A tyrosine in a loop of the target, a DUF4377 domain-containing protein from Dokdonia, touches four side chains of this 94-residue minibinder. Nearby, the binder's first strand pairs with a target strand.

Target: MKYKLFFFLISILAISCTADDDTEVQIRLANISEFDYTNITIRNGISYEDLEAGEVSEYQTFESSYSYMFVQLVANQDTLFIQPIDFVGESLIRGGNYTYEIEANFENNDLGSLRAILVRD

Starting binder: MSERLKKKLERLEERGFDKAAEYIRKHPEAIIQINEVELDDEYIFQIQVKDEKILEKLKEIGEKDKPKNKNFEVKAKITENGLPFIFLRLKKKQ

All structures and shifts in binding here are computed, and none has been checked by experiment. Each mutant is made from the best binder so far, the incumbent.

The first change is Arg89 to Glu, in strand 4, where the arginine lies against target Phe87 and forms a salt bridge with target Glu90. The predicted complex is far weaker. No reliable pose emerges, plausibly because an attractive charge pair becomes a repulsive one.

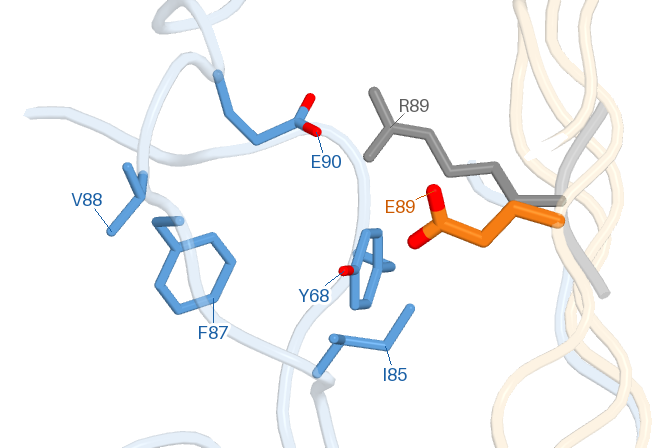
Arg89 to Glu near target Phe87 and Glu90, with the old side chain gray, the new one orange and target residues blue. In every panel, a dashed line is a polar contact in that particular model; the discussion ignores those that don't recur across predictions.

Gln33 to Leu alters a strand 1 residue that grazes target Leu111, Gly112 and Ser113. The modelled interaction loses much of its strength against the incumbent. The binder cannot be placed confidently, which such light contacts do not explain.

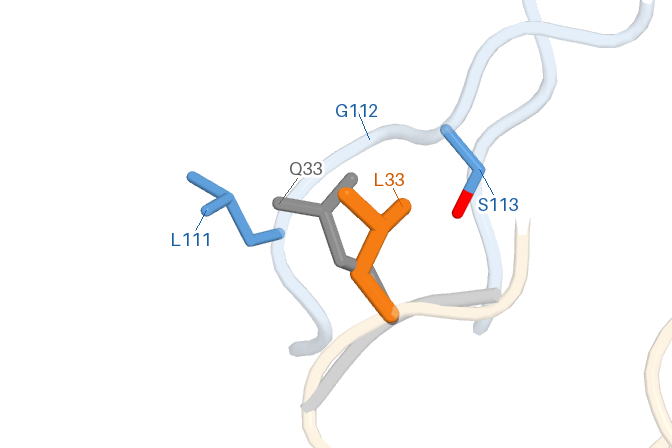
Gln33 to Leu, overlaid beside target Leu111, Gly112 and Ser113.

Leu5 to Arg, Asn35 to Glu and Arg89 to Ile come together. Leu5's backbone hydrogen-bonds to target Glu107, Asn35 bonds to the target backbone at Phe81 and Leu114, and Arg89 pairs with target Glu90. For predicted binding, the result is a large loss. There is no dependable structure; losing Asn35's bridge between two target strands could matter, but its effect is not isolated.

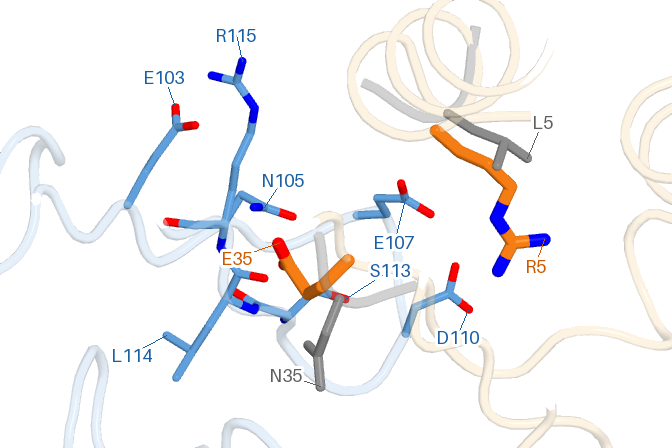
Asn35 to Glu and Leu5 to Arg, overlaid near target Leu114 and Glu107.

Gln48 to Tyr enlarges a strand 2 residue that just reaches target Leu111. With this change, the computed complex is much weaker. The tyrosine only brushes target Phe81 and Gln83, while binder Arg4 and Lys8 lose their salt bridges, so the ring may disturb the seating of helix 1.

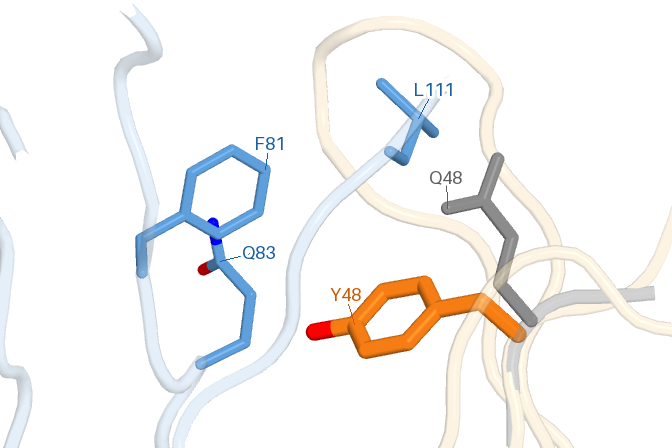
Gln48 to Tyr near target Phe81, Gln83 and Leu111.

Arg4 to Leu replaces a helix 1 residue that pairs with target Glu103 and rests on target Asn105 and Glu107. The predicted interaction keeps about the incumbent's strength, and the change is not adopted. Leucine retains the packing, suggesting the salt bridge is dispensable.

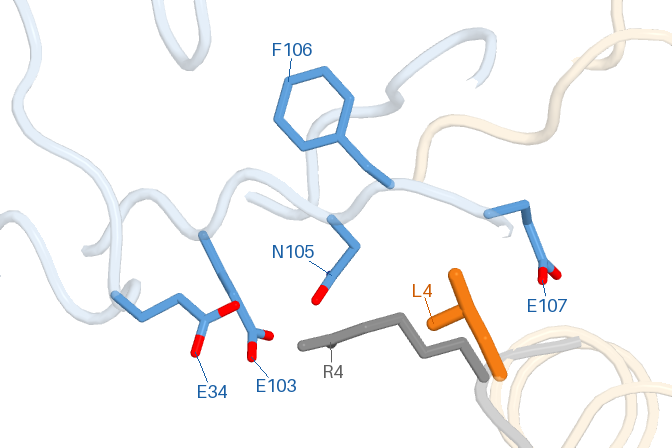
Arg4 to Leu near target Glu103, Asn105 and Glu107.

The next mutant combines Arg11 to Leu, Val37 to Ile and Glu38 to Asp. Arg11 touches target Arg115, Val37 meets target Tyr68 and Ile82, and Glu38 covers target Ile117 while pairing backbones with target Ala116 and Leu118. Computed binding shows a large loss, with no credible pose. Crowding at 37 or shorter reach at 38 might contribute, as might losing Arg11.

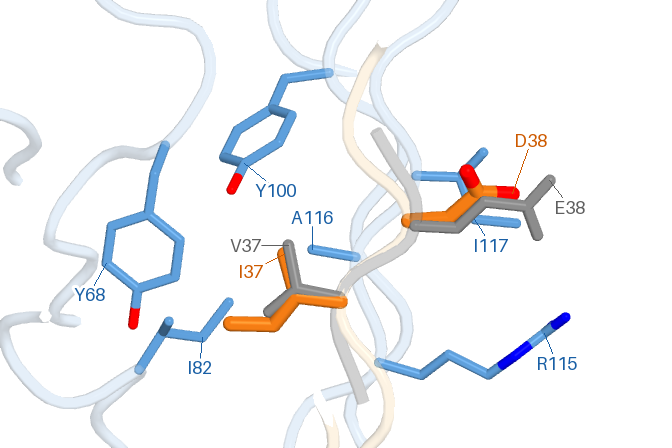
Glu38 to Asp and Val37 to Ile, overlaid near target Tyr68, Ile82 and Ile117.

Arg11 to Gln, alone, removes the helix 1 positive charge beside target Arg115. The predicted complex is far weaker, and its geometry is uncertain. Relieving like-charge repulsion ought to help, so perhaps the packing between the arginines matters more.

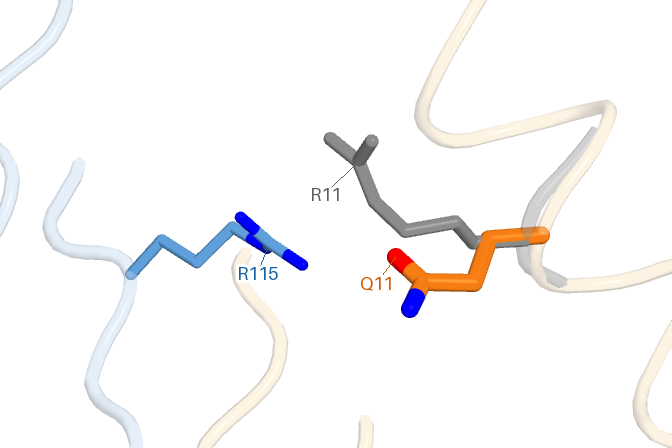
Arg11 to Gln, overlaid beside target Arg115.

Arg4 to Glu, Glu36 to Asp and Lys77 to Glu alter the salt-bridge partners of target Glu103, Arg115 and Asp86, respectively. The modelled interaction loses strength against the incumbent. Asp36 keeps its bridge and backbone pairing, but Glu4 and Glu77 merely touch target Asn105 and Ile85. The charge reversals near acidic residues are the likelier cause.

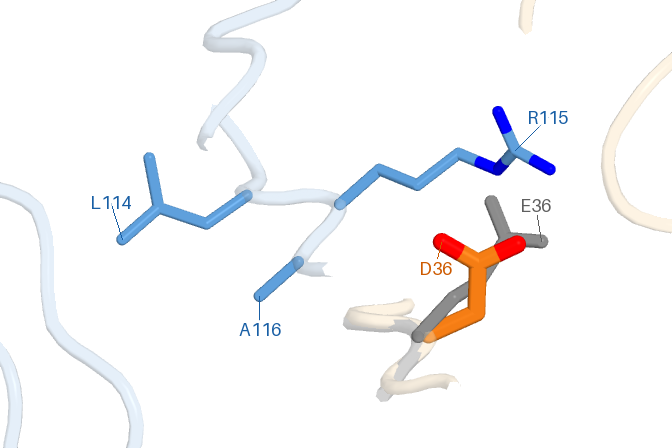
Glu36 to Asp beside target Leu114, Arg115 and Ala116.

Gln33 to Ser shortens the side chain skimming target Leu111 through Ser113. The result for predicted binding is a large loss, without a trustworthy pose. As with leucine, the contacts offer no explanation.

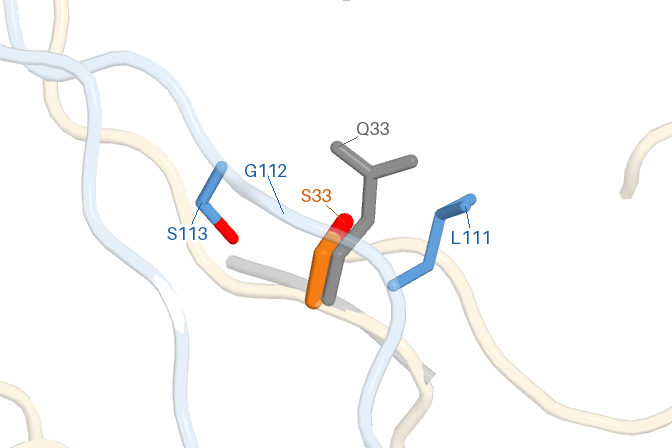
Gln33 to Ser, overlaid beside target Leu111, Gly112 and Ser113.

Asn35 to Ser, Ile44 to Leu and Gln46 to Arg change the bridging asparagine and two strand 2 neighbours of target Tyr68. Ile44 leans on that ring, and Gln46 hydrogen-bonds to it and to target Gln83's backbone. With these introduced, the computed complex is much weaker. No clear arrangement appears; serine may be too short, or arginine too long, to preserve the hydrogen bonds.

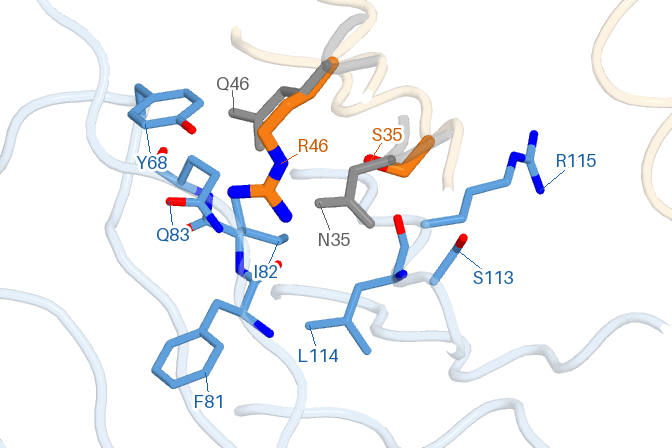
Gln46 to Arg and Asn35 to Ser, overlaid near target Tyr68, Phe81 and Gln83.

Glu38 to Arg reverses a charge over target Ile117, within the paired strand. The predicted interaction loses a great deal of strength. The binder shifts: Arg38's backbone pairs with target Leu114 instead of Ala116 and Leu118, and binder Arg4 loses its contacts. Repulsion from target Arg115 may push the strand out of register.

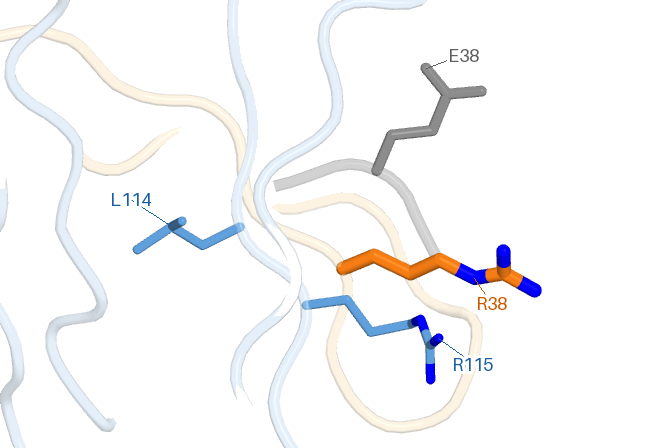
Glu38 to Arg near target Leu114 and Arg115, with the old binder laid onto the mutant's pose.

Now take Glu38 to Leu, Leu39 to Gly and Lys75 to His. On the target, Glu38 contacts Ile117, Leu39 contacts Ser67, Tyr68 and Leu118, and Lys75 contacts Phe87. Modelled binding falls steeply, leaving no convincing pose. Glycine is one suspect, since it removes packing and makes a strand more flexible.

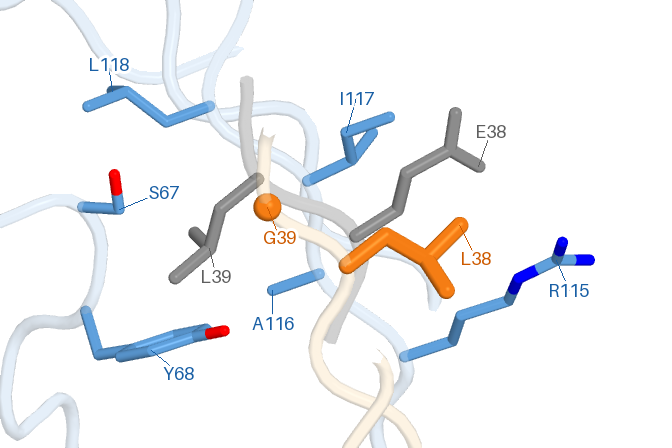
Glu38 to Leu and Leu39 to Gly near target Tyr68, Ile117 and Leu118.

Gln33 to Leu returns alongside Asp40 to Pro and Glu73 to Gln. Gln33 has its glancing contacts, Asp40 sits in a loop scarcely reaching target Leu118, and Glu73 in strand 3 rests on target Phe87. The predicted complex is tighter, and this mutant becomes the incumbent. Pro40 takes over contact with target Leu118 from Leu39, while Leu33 and Gln73 touch the target only lightly. Proline may supply a rigid, nonpolar contact, though it is not tested alone. Leu33 fares badly by itself, so context evidently matters.

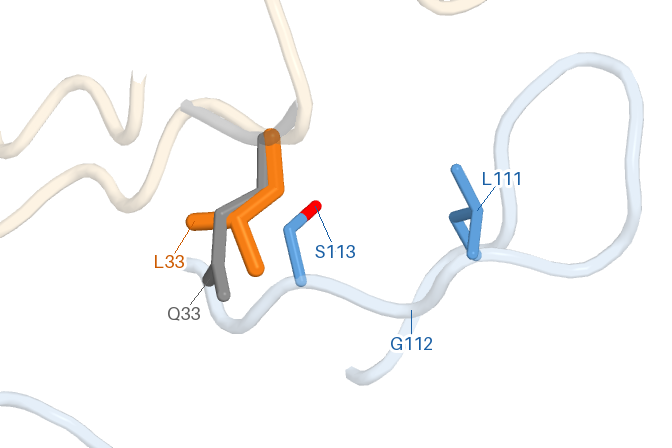
Gln33 to Leu beside target Leu111, Gly112 and Ser113.

On that background come Leu5 to Ile, Glu38 to Met and Phe87 to Ser. Leu5 bonds to target Glu107, Glu38 lies over target Ile117, and the binder's own Phe87 lies against target Gln83 and Ile85. The computed interaction loses strength against the incumbent. Ile5 touches target Glu107 and Met38 preserves the strand pairing, but Ser87 makes little contact, so the missing ring may be responsible.

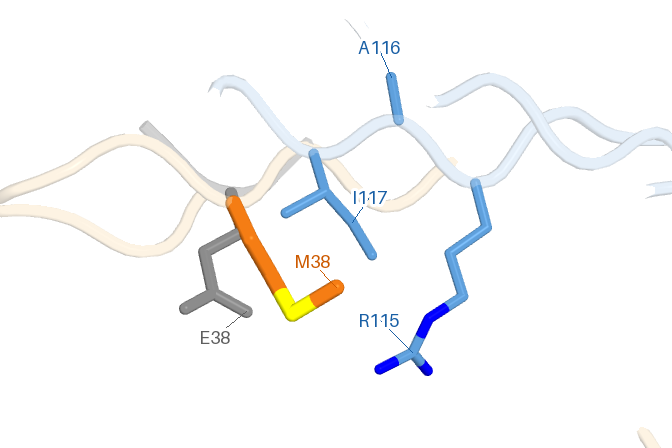
Glu38 to Met beside target Arg115, Ala116 and Ile117.

Gln46 to Glu charges the residue that hydrogen-bonds to target Tyr68 and Gln83 and touches target Ile82. For predicted binding, the result is a gain, and Glu46 joins the incumbent. It keeps both bonds and the Ile82 contact, while binder Lys75 picks up target Ile85 and some packing on target Gln83 disappears. A carboxylate of nearly the same shape may accept the tyrosine's hydrogen bond more strongly.

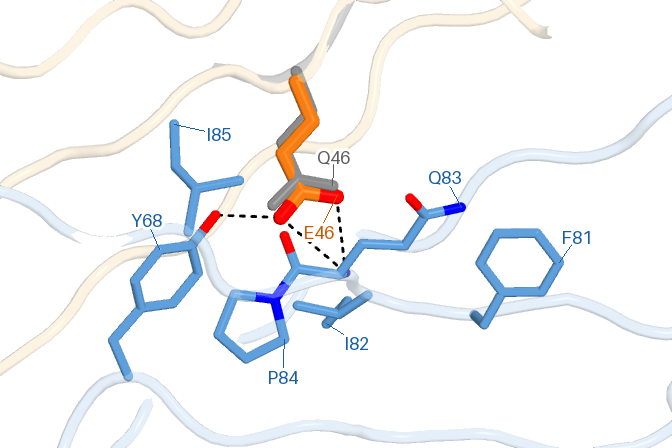
Gln46 to Glu near target Tyr68, Ile82 and Gln83.

Gln73 to Asn shortens a side chain that, in this incumbent, rests on target Phe87. The modelled complex is essentially no different in strength, so Gln73 stays. Asn73 makes no lasting contact, suggesting this packing adds little, or that binder Arg89's restored bridge to target Glu90 compensates.

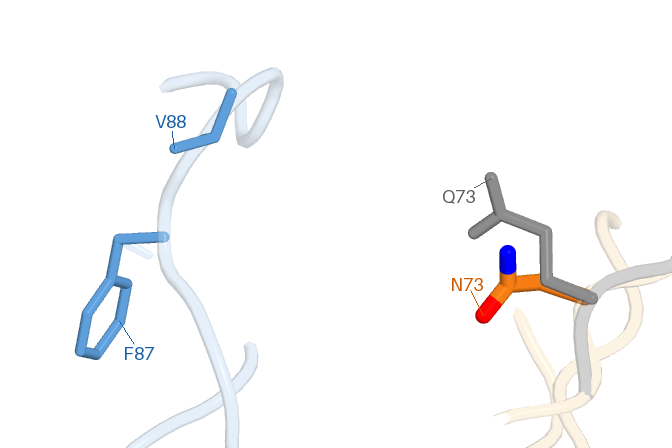
Gln73 to Asn near target Phe87 and Val88.

Glu3 to Lys, Arg4 to Leu and Glu36 to Asp arrive together. Glu3 has no steady partner, Arg4 pairs with target Glu103, and Glu36 lies along target Leu114 through Ala116. The predicted interaction roughly matches the incumbent's, and nothing is carried forward. Lys3 grazes target Glu107, Leu4 sits against target Asn105 and Glu107, and Asp36 keeps the backbone pairing while bridging to target Arg115. Gains and losses may cancel.

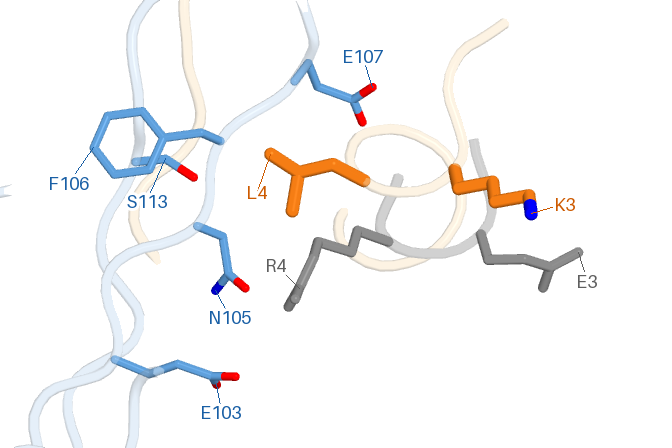
Arg4 to Leu and Glu3 to Lys near target Glu103, Asn105 and Glu107.

The best design overall carries Gln33 to Leu, Asp40 to Pro, Gln46 to Glu and Glu73 to Gln. It has a confidently modelled interface and is predicted to bind better than the start.

Final binder: MSERLKKKLERLEERGFDKAAEYIRKHPEAIILINEVELPDEYIFEIQVKDEKILEKLKEIGEKDKPKNKNFQVKAKITENGLPFIFLRLKKKQ

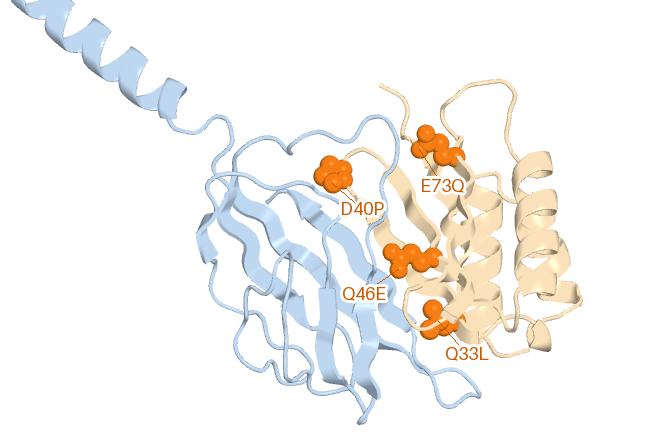
The final complex, with the target pale blue, the binder pale orange and changed side chains as orange spheres.

For this target, the predictions favor a binder strand held in register with target Ser113 through Leu118, using the backbones of binder residues 34, 36 and 38. Keep Asn35 for its bridging hydrogen bonds, an acid at 36 and Glu38. Nonpolar side chains at binder 37, 39, 40 and 44 cover target Ile82, Tyr68 and Leu118, with glutamate preferred at 46 to bond to the tyrosine.

Around that core, the models favor keeping binder Arg11, Phe87 and Arg89, while positions 4 and 73 allow some latitude. They disfavor charge reversal at 38 or 89, tyrosine at 48 and, less certainly, stripping the side chains from 39 or 87. Treat binder position 33 cautiously, since both lone substitutions there sharply weaken predicted binding despite its light contacts.